Antibody Fv design against an SCP-2 family protein

The target is an SCP-2 sterol transfer family protein from Myxococcota, possibly a single domain of it. The starting antibody sits on a largely hydrophobic helical patch and the loop and strand that follow it.

Target sequence: MPYTFLSDEWFAEVDQLVAAAGDLQIPAAMKAVEVNVTVKSATGETPLFMKDGLFTRGHQPAATTTLTLSADLARKIFVDGDAAAGVQAFLTGEIQVDGDLAKLVAMQTVEPSEPQKRLTQRIAAITT

Starting design: VH: EVQLVQSGAEVKKPGSSVKVSCKASGGSFSNYPISWVRQAPGQGLEWMGVILPVFGATNYAQKFQGRVTITADESTSTAYMELSSLRSEDTAVYYCARREVRGPGLEYWGQGTLVTVSS VL: NFMLTQPHSVSESPGKTVTISCTRSSGSIGSKYVQWYQQRPGSAPTTVIYEDNKRPSGVPDRFSGSIDSSSNSASLTISGLKTEDEADYYCQSNDTSIIAMVFGGGTKLTVL

Here is the predicted structure of the unmutated complex.
């Protein structure tokens, strides 16, 4: 039942959960944040783009900030919703930053909407 | 090129405090963690703590918890490490060092600040 | 949390190869990247290896890093030893459970 994080099957299932969730009521501070993400794993690097707290595959050239981190850490932060782990990872150098974090910093103080929290929980339940 | 320049050597009495500065130039300051590492005479490197200036977030080695305070001033691109309740065993060279962009290591090091604690 | 253990000293002749080990006491050495720093007397450390086996620009290719899962250790190997390689060498890895950088105790390399 659970799908391996970042697998094709995982993305397909996440897409279905996102479509079923409807209006996520994205807070305004989150709408300003668009970042590229590179996830490193034993098998290579997976380029992602984060917008509205959600990922799509591939980098977007217009986004000027790129975060680089391990797959285990990416799951903890972006799937499990552990924002404190993100700050800790910056402190230890487990996240590499190319660009400007100002808007991402501002977003850390913003409470996710209830629909976003429910979606995060559903995504976490299907992720291994 | 990133450069880290530290304040000059200090001689202190036991029980007092020292505050060492570390001014960064040649790159972004706020988005990169700055660590403080010390080295007692003839000894190895000892990590003391870290700050991520953009968040003001810190973490300290348990050994120094309660005695060390690390701060940063983004407007001057300067980090500070203050160590209180000094003892003779705190005699050491104190380094600031910035995280490497490509990894979790320390790429740029200050020149070191000798702090001597003697009565 | 864990410790990184290095030999206190190693020595070898010019032109030869030396390997400095760095053994992790608990948890897997491979779970976090290992860095190696060179420190000459009176100077700040400089990086010779990062991310297990990568060299910064300007570090000669006779410096190499490796990981051995079976002995739970990292190694710094210096081939074609030169007298200027005489220095102290430190390994380093992060302990994210306590949000700390961990340094090995250091190894004095003597080139005889």
């Amino acid at each position: 039942m659970p799908y391996t994080f970042l697998s094709d099957e995982w993305f397909a299932e996440v897409d279905q959960l996102v479509a079923a969730a409807g209006d996520l009521q994205i807070p305004a501070a989150m709408k300003a944040v668009e970042v590229n993400v590179t996830v490193k794993s034993a098998t290579g690097e997976t380029p992602l783009f984060m917008k509205d707290g959600l990922f799509t595959r591939g980098h977007q050239p217009a986004a000027t900030t790129t975060l680089t981190l391990s797959a285990d850490l990416a799951r903890k932060i972006f799937v499990d919703g552990d924002a404190a782990a993100g700050v800790q990872a910056f402190l230890t150098g487990e996240i590499q930053v190319d660009g400007d974090l100002a808007k991402l910093v501002a977003m850390q103080t913003v409470e996710p909407s209830e629909p976003q929290k429910r979606l995060t929980q559903r995504i976490a339940a299907i992720t291994t | 090129e990133v450069q880290l320049v530290q304040s000059g050597a200090e001689v202190k009495k036991p029980g007092s405090s020292v505050k060492v500065s570390c001014k960064a130039s040649g790159g972004s300051f706020s988005n990169y963690p700055i660590s403080w590492v010390r080295q007692a005479p003839g000894q190895g490197l000892e990590w003391m703590g870290v700050i991520l200036p953009v968040f003001g977030a810190t973490n300290y080695a348990q050994k120094f918890q309660g005695r060390v305070t690390i701060t940063a001033d983004e407007s001057t691109s300067t980090a500070y490490m203050e160590l209180s309740s000094l003892r003779s065993e705190d005699t050491a060279v104190y380094y600031c060092a910035r995280r490497e962009v490509r990894g979790p290591g320390l790429e740029y090091w200050g020149q070191g600040t000798l702090v001597t604690v003697s009565s | 949390n864990f410790m990184l253990t290095q030999p206190h000293s190693v020595s070898e002749s010019p032109g030869k190869t030396v390997t400095i080990s760095c053994t992790r006491s608990s948890g897997s050495i491979g779970s976090k990247y290992v860095q190696w720093y060179q420190q000459r007397p009176g100077s700040a450390p400089t990086t010779v290896i990062y991310e297990d086996n990568k060299r910064p620009s300007g570090v000669p290719d006779r410096f190499s890093g490796s990981i051995d899962s079976s002995s739970n250790s990292a190694s710094l190997t210096i081939s074609g030893l030169k007298t200027e390689d005489e220095a102290d060498y430190y390994c380093q890895s992060n302990d994210t459970s306590i949000i700390a950088m961990v340094f090995g105790g250091g190894t004095k390399l003597t080139v005889l």

Binder residues carry H: or L: for the heavy or light chain and are numbered sequentially along each, while target residues have no prefix. Every structure here is predicted, and every effect on binding is judged from a model's assessment of the interface, not measured.

At the start, H:P33, H:V50, H:L52 and H:F55 cover F90 and L91, L:I99 lies against Q88, L91 and T92, and L:K32 forms a salt bridge with E94. Each candidate is built on the best design so far, the working design, and compared with it. Mutations come in groups, so explanations are inferences.

Candidate 1, H:Y32→I/H:V50→I/L:K32→Y, is expected to reduce affinity. In the working design, H:Y32 (CDR-H1) grazes V97 and H:V50 (CDR-H2) rests on L91. The candidate cannot be placed reliably, but a neutral tyrosine in CDR-L1 could not keep the salt bridge from L:K32 to E94.

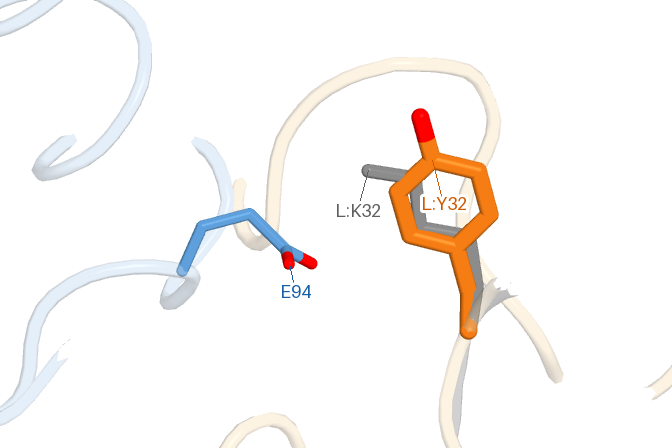
L:K32→Y near E94, overlaid on the earlier pose, with the old side chain gray, the new one orange and the target blue. Dashes in these pictures mark polar contacts in a single prediction; the discussion ignores those that don't recur across predictions.

Candidate 2 carries H:N31→F/H:R99→S/L:E51→D, and lower affinity is expected. It removes the CDR-H1 amide that hydrogen-bonds to the G99 backbone, truncates the CDR-H3 arginine lying on G93, and shortens a CDR-L2 acid that just reaches Q96. Its binding geometry is uncertain, so any replacement contacts are unknown.

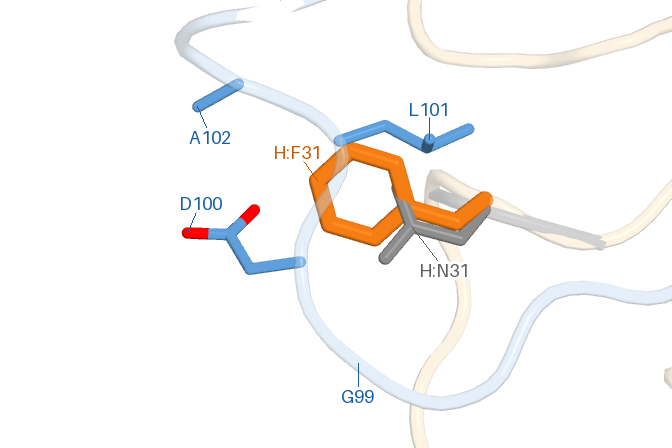
H:N31→F on the earlier pose, beside G99, D100, L101 and A102.

In candidate 3, H:L52→F/H:F55→W is predicted to reduce affinity. Both original CDR-H2 residues touch F90, and H:F55 also meets V87, V105 and Q108. Larger rings may crowd this patch, though there is no dependable structure to show it.

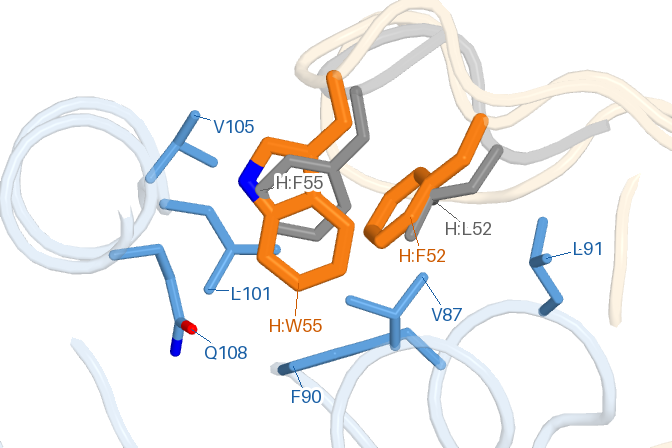
H:L52→F/H:F55→W among V87, F90, L91 and V105.

Candidate 4 combines H:N31→D/H:R99→A/H:V101→I and is expected to lower affinity. These positions originally meet G99 and L101, G93, and the edge of Q96 and V97, respectively. Alanine lacks the arginine's reach, but the new arrangement is too uncertain to assign a cause.

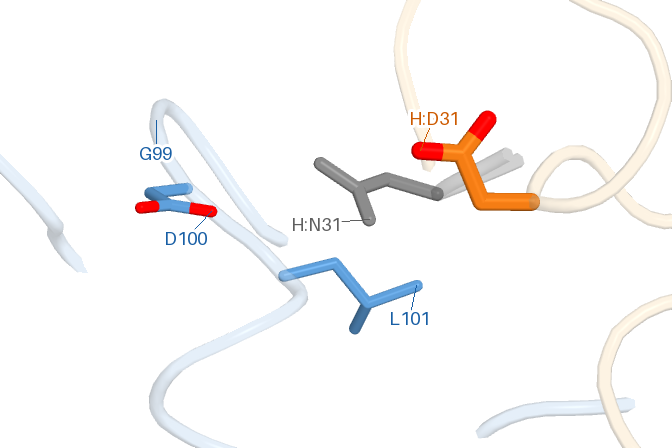
H:N31→D beside G99, D100 and L101.

For candidate 5, H:N59→M/H:R99→T/L:N94→R, the prediction is reduced affinity. H:N59 in CDR-H2 has no stable partner, whereas L:N94 in CDR-L3 hydrogen-bonds to the T92 backbone. Disturbing that bond or the arginine's contact with G93 could be costly, although the new interface is unresolved.

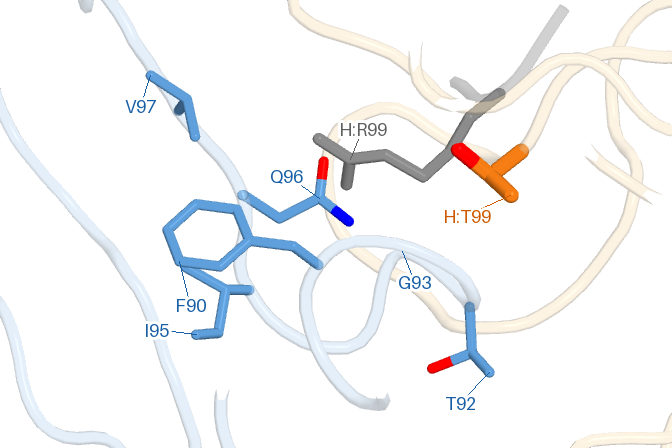
H:R99→T with F90, T92, G93 and I95 to V97.

Candidate 6, H:P33→L/L:Y33→F/L:E51→Q, is expected to weaken affinity. L:Y33 has no persistent contact and L:E51 only brushes Q96, while H:P33 sits on L91. Proline's rigid ring may help shape CDR-H1, but the candidate gives no trustworthy pose to check.

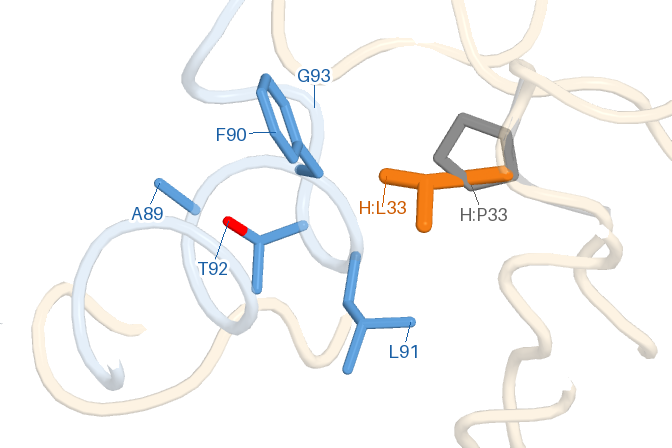
H:P33→L on the earlier pose, facing A89 to G93.

With H:N31→V/H:L52→M/H:G103→T, candidate 7 is predicted to lose affinity. Valine cannot make the side-chain hydrogen bond to G99, methionine is more flexible than the leucine on F90, and threonine restricts a CDR-H3 position near G93. The new contacts cannot be read with confidence, and the starting sequence remains the working design.

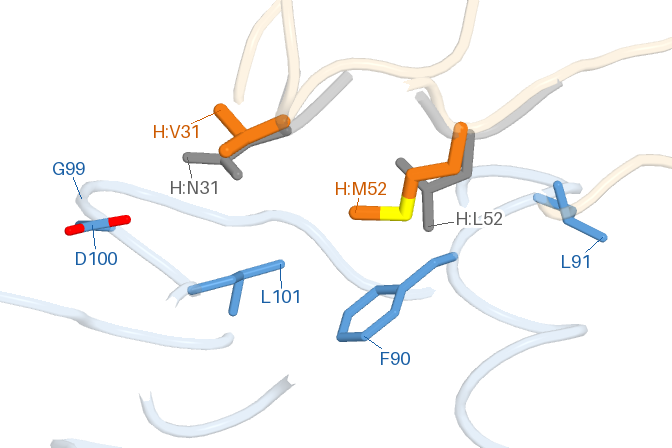
H:N31→V/H:L52→M on the earlier pose, near F90, L91, G99 and L101.

Candidate 8, H:F55→L/H:V101→T, is expected to enhance affinity and becomes the working design. The smaller H:L55 keeps V105 but gives up V87, F90 and Q108. In CDR-H3, H:T101 skims Q96 and V97 as valine did, and neighbouring H:R102 now lies against D98. The loop may settle better along the strand, but the contacts do not clearly explain the gain.

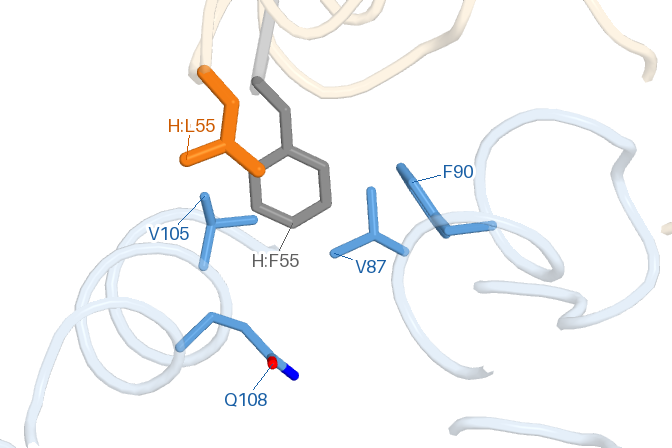
H:F55→L with V87, F90, V105 and Q108.

Candidate 9 introduces H:R102→K/H:G103→N/L:I99→F, is expected to enhance affinity greatly, and is carried forward. H:K102 loses arginine's salt bridge to D98 but stays against that residue and makes a backbone-to-backbone hydrogen bond with V97. H:N103 only grazes Q96. In CDR-L3, L:F99 covers A85, Q88 and A89, where isoleucine met Q88 and T92, so a broad ring plausibly suits this alanine-rich helix face. Elsewhere, framework H:W47 reaches T92, H:N59 hydrogen-bonds to Q88 and H:Y32 meets L101, while H:V54 leaves V105.

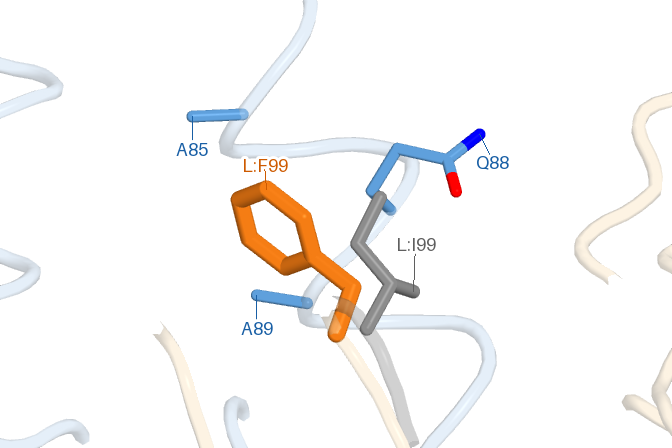
L:I99→F against A85, Q88 and A89, with the old binder overlaid on the new pose.

For candidate 10, H:R99→L/H:T101→W/L:M101→T, a large drop in affinity is expected. Leucine cannot supply the hydrogen bonds that H:R99 now donates to the F90 and I95 backbone. H:W101 lies over G93, I95 and Q96, abandoning threonine's contacts with F90 and L101 and its backbone bond to V97. L:T101 in CDR-L3 loses T92, and the whole pose shifts.

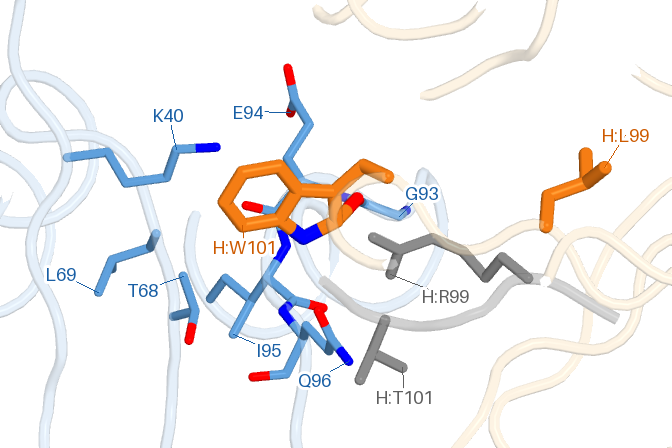
H:R99→L/H:T101→W near G93 to Q96, with the old binder overlaid on the new pose.

Candidate 11, H:N103→D/L:S31→R/L:M101→D, is predicted to reduce affinity sharply. The first two positions lose light contacts, with Q96 and with K40, A42 and S70 respectively. L:D101 hardly reaches T92, which methionine pressed against, and H:W47 and H:N59 let go of T92 and Q88. A short, charged side chain probably fits this packed region poorly.

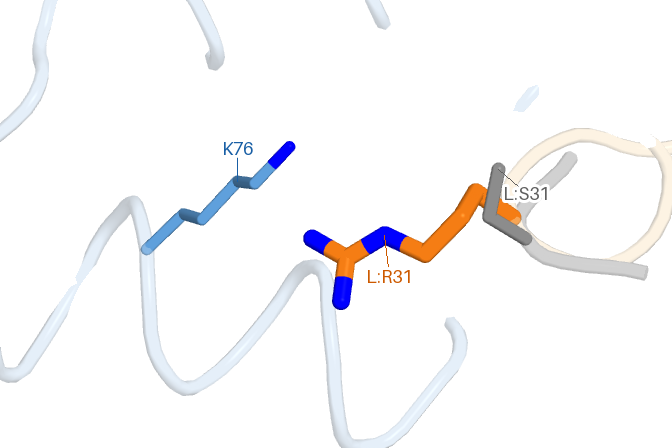
L:S31→R and K76, with the old binder overlaid on the new pose.

Candidate 12 makes H:Y32→W/L:S28→W, and much lower affinity is expected. H:W32 adds F90 to its L101 contact, while L:W28 in CDR-L1 loses a faint touch on A42. Other contacts appear, but H:T101 leaves F90, H:W47 leaves T92 and H:R99 loses its bond to I95. The added bulk may displace more useful interactions.

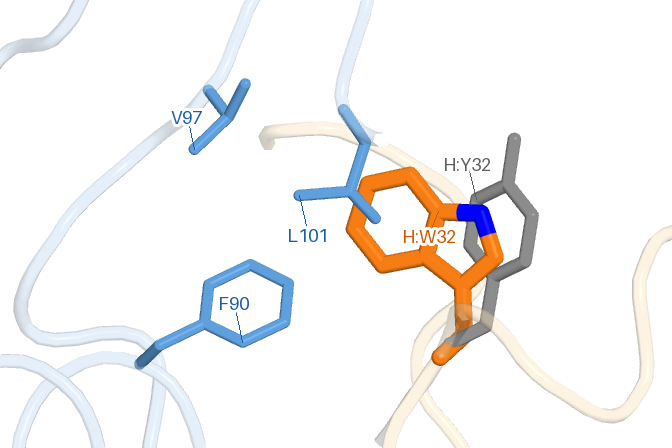
H:Y32→W beside F90, V97 and L101.

Candidate 13, H:N31→D/H:Y32→H/L:S28→N, is expected to enhance affinity and takes over as the working design. L:N28 sits against A42, which serine scarcely reached. Both CDR-H1 residues loosen from L101: H:D31 only skims it and F90, and H:H32 has no lasting contact. H:L55 also leaves V105 and H:T101 leaves L101, so the contacts explain the gain poorly. H:N31→D was also part of candidate 4, a reminder that a group's outcome says little about one member.

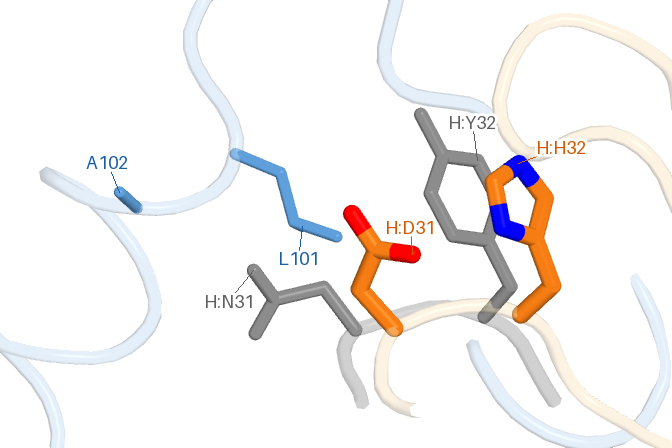
H:N31→D/H:Y32→H near L101 and A102.

In candidate 14, H:L52→W/L:T96→G is expected to reduce affinity substantially. H:L52 fits against F90 and L91, and L:T96 in CDR-L3 hydrogen-bonds to E94. No reliable placement emerges, but tryptophan may be too large, and glycine has no hydroxyl to offer.

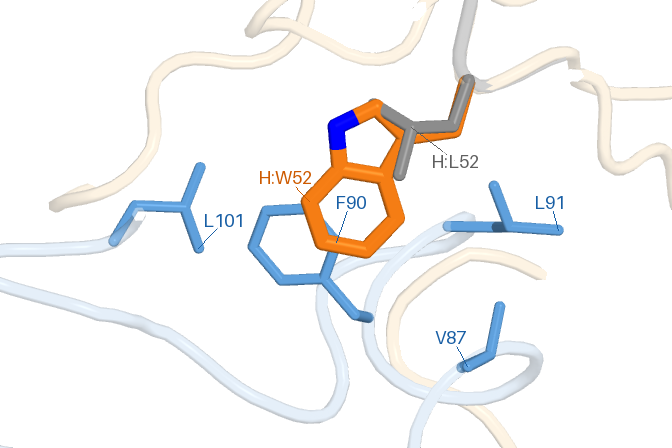
H:L52→W on the earlier pose, with V87, F90, L91 and L101.

Candidate 15 carries H:V50→F/L:Y33→W, with a predicted decrease in affinity. H:F50 keeps L91 and adds T92, but H:W47 and L:M101 both lose T92. L:Y33 by now lies on K40, T68 and Q96 and hydrogen-bonds to E45. Tryptophan swaps Q96 for L69 and drops that bond, and H:K102 loses its backbone bond to V97. New heavy-chain bonds to Q96 apparently do not compensate.

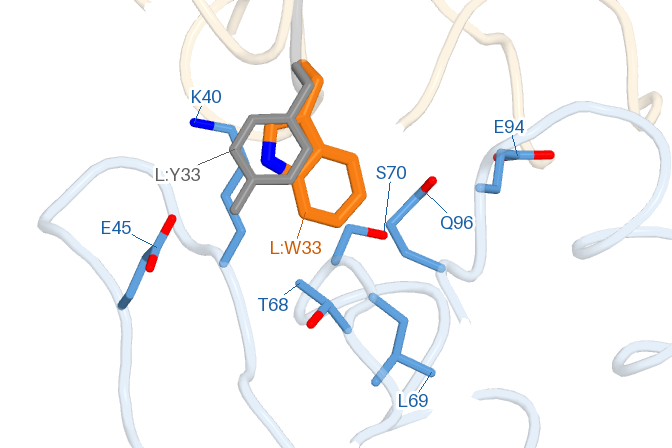
L:Y33→W among K40, E45, T68, L69 and Q96.

With H:R99→V/L:T96→L/L:F99→V, candidate 16 is expected to have far lower affinity. H:V99 loses the bonds to the F90 and I95 backbone, L:L96 trades the E94 hydrogen bond for contact with A89, and L:V99 retains only Q88. Aliphatic side chains seem poor substitutes for these polar groups and the ring.

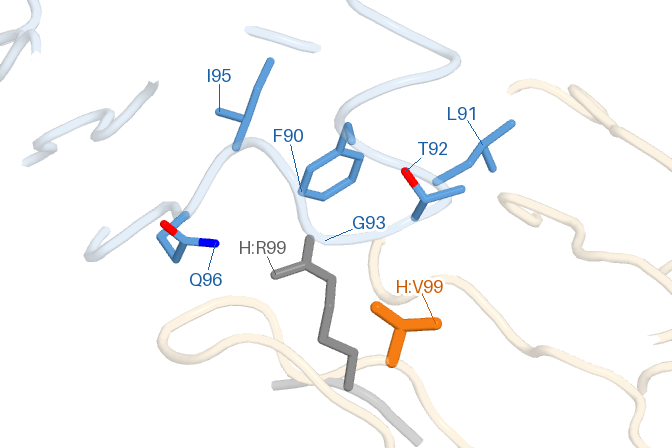
H:R99→V with F90 to G93, I95 and Q96.

Candidate 17, H:P104→L/L:S31→T/L:K32→E, is expected to reduce affinity markedly. H:L104 in CDR-H3 adds G93 to proline's Q96 contact, and L:T31 loses serine's glancing contacts. L:K32 hydrogen-bonds to S70 and forms salt bridges with D72 and E94, whereas glutamate puts a like charge beside E94. Repulsion is a likely contributor.

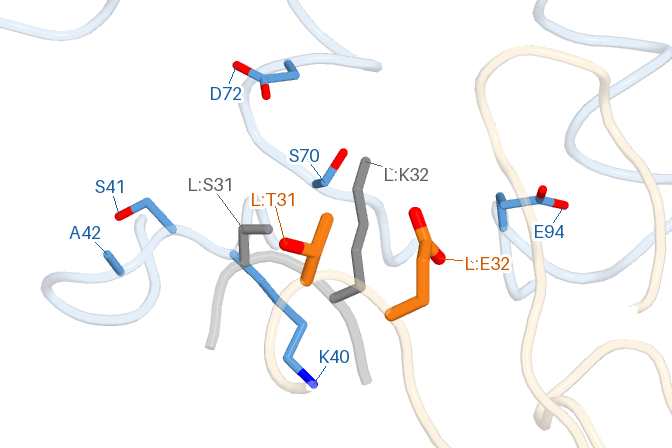
L:S31→T/L:K32→E near K40, S70, D72 and E94.

The best design is candidate 13, with a confidently modelled interface and much higher predicted affinity than the start. It carries H:N31→D/H:Y32→H/H:F55→L/H:V101→T/H:R102→K/H:G103→N/L:S28→N/L:I99→F.

Final design: VH: EVQLVQSGAEVKKPGSSVKVSCKASGGSFSDHPISWVRQAPGQGLEWMGVILPVLGATNYAQKFQGRVTITADESTSTAYMELSSLRSEDTAVYYCARRETKNPGLEYWGQGTLVTVSS VL: NFMLTQPHSVSESPGKTVTISCTRSSGNIGSKYVQWYQQRPGSAPTTVIYEDNKRPSGVPDRFSGSIDSSSNSASLTISGLKTEDEADYYCQSNDTSIFAMVFGGGTKLTVL

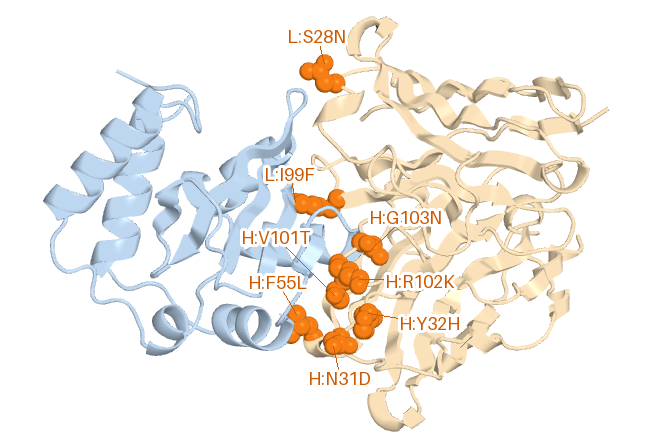
The final complex, with the target pale blue, the binder pale orange and side chains that differ from the start as orange spheres.

The predictions favor modest hydrophobic side chains around F90 and L91, supplied by H:P33, H:V50, H:L52 and H:A57. Along the same helix, they favor an aromatic ring at L:F99 over A85, Q88 and A89, an amide at H:N59 for Q88, and nonpolar packing on T92 from H:W47 and L:M101. In CDR-H3, the long donor H:R99 reaches the F90 and I95 backbone, while H:T101 and H:K102 pair their backbones with V97.

The rest of the light-chain surface is favored to be polar and complementary in charge. Positive L:K32 faces D72 and E94, negative L:D52 faces K40, the hydroxyls of L:Y33 and L:T96 serve E45 and E94, and L:N94 bonds to the T92 backbone.

Although no mutation is tested alone, the predictions argue against replacing H:R99, removing the charge at L:K32, shortening L:M101 or introducing tryptophan at the positions tried. Extra bulk can add contacts while costing established hydrogen bonds, and those trades come with lower predicted affinity.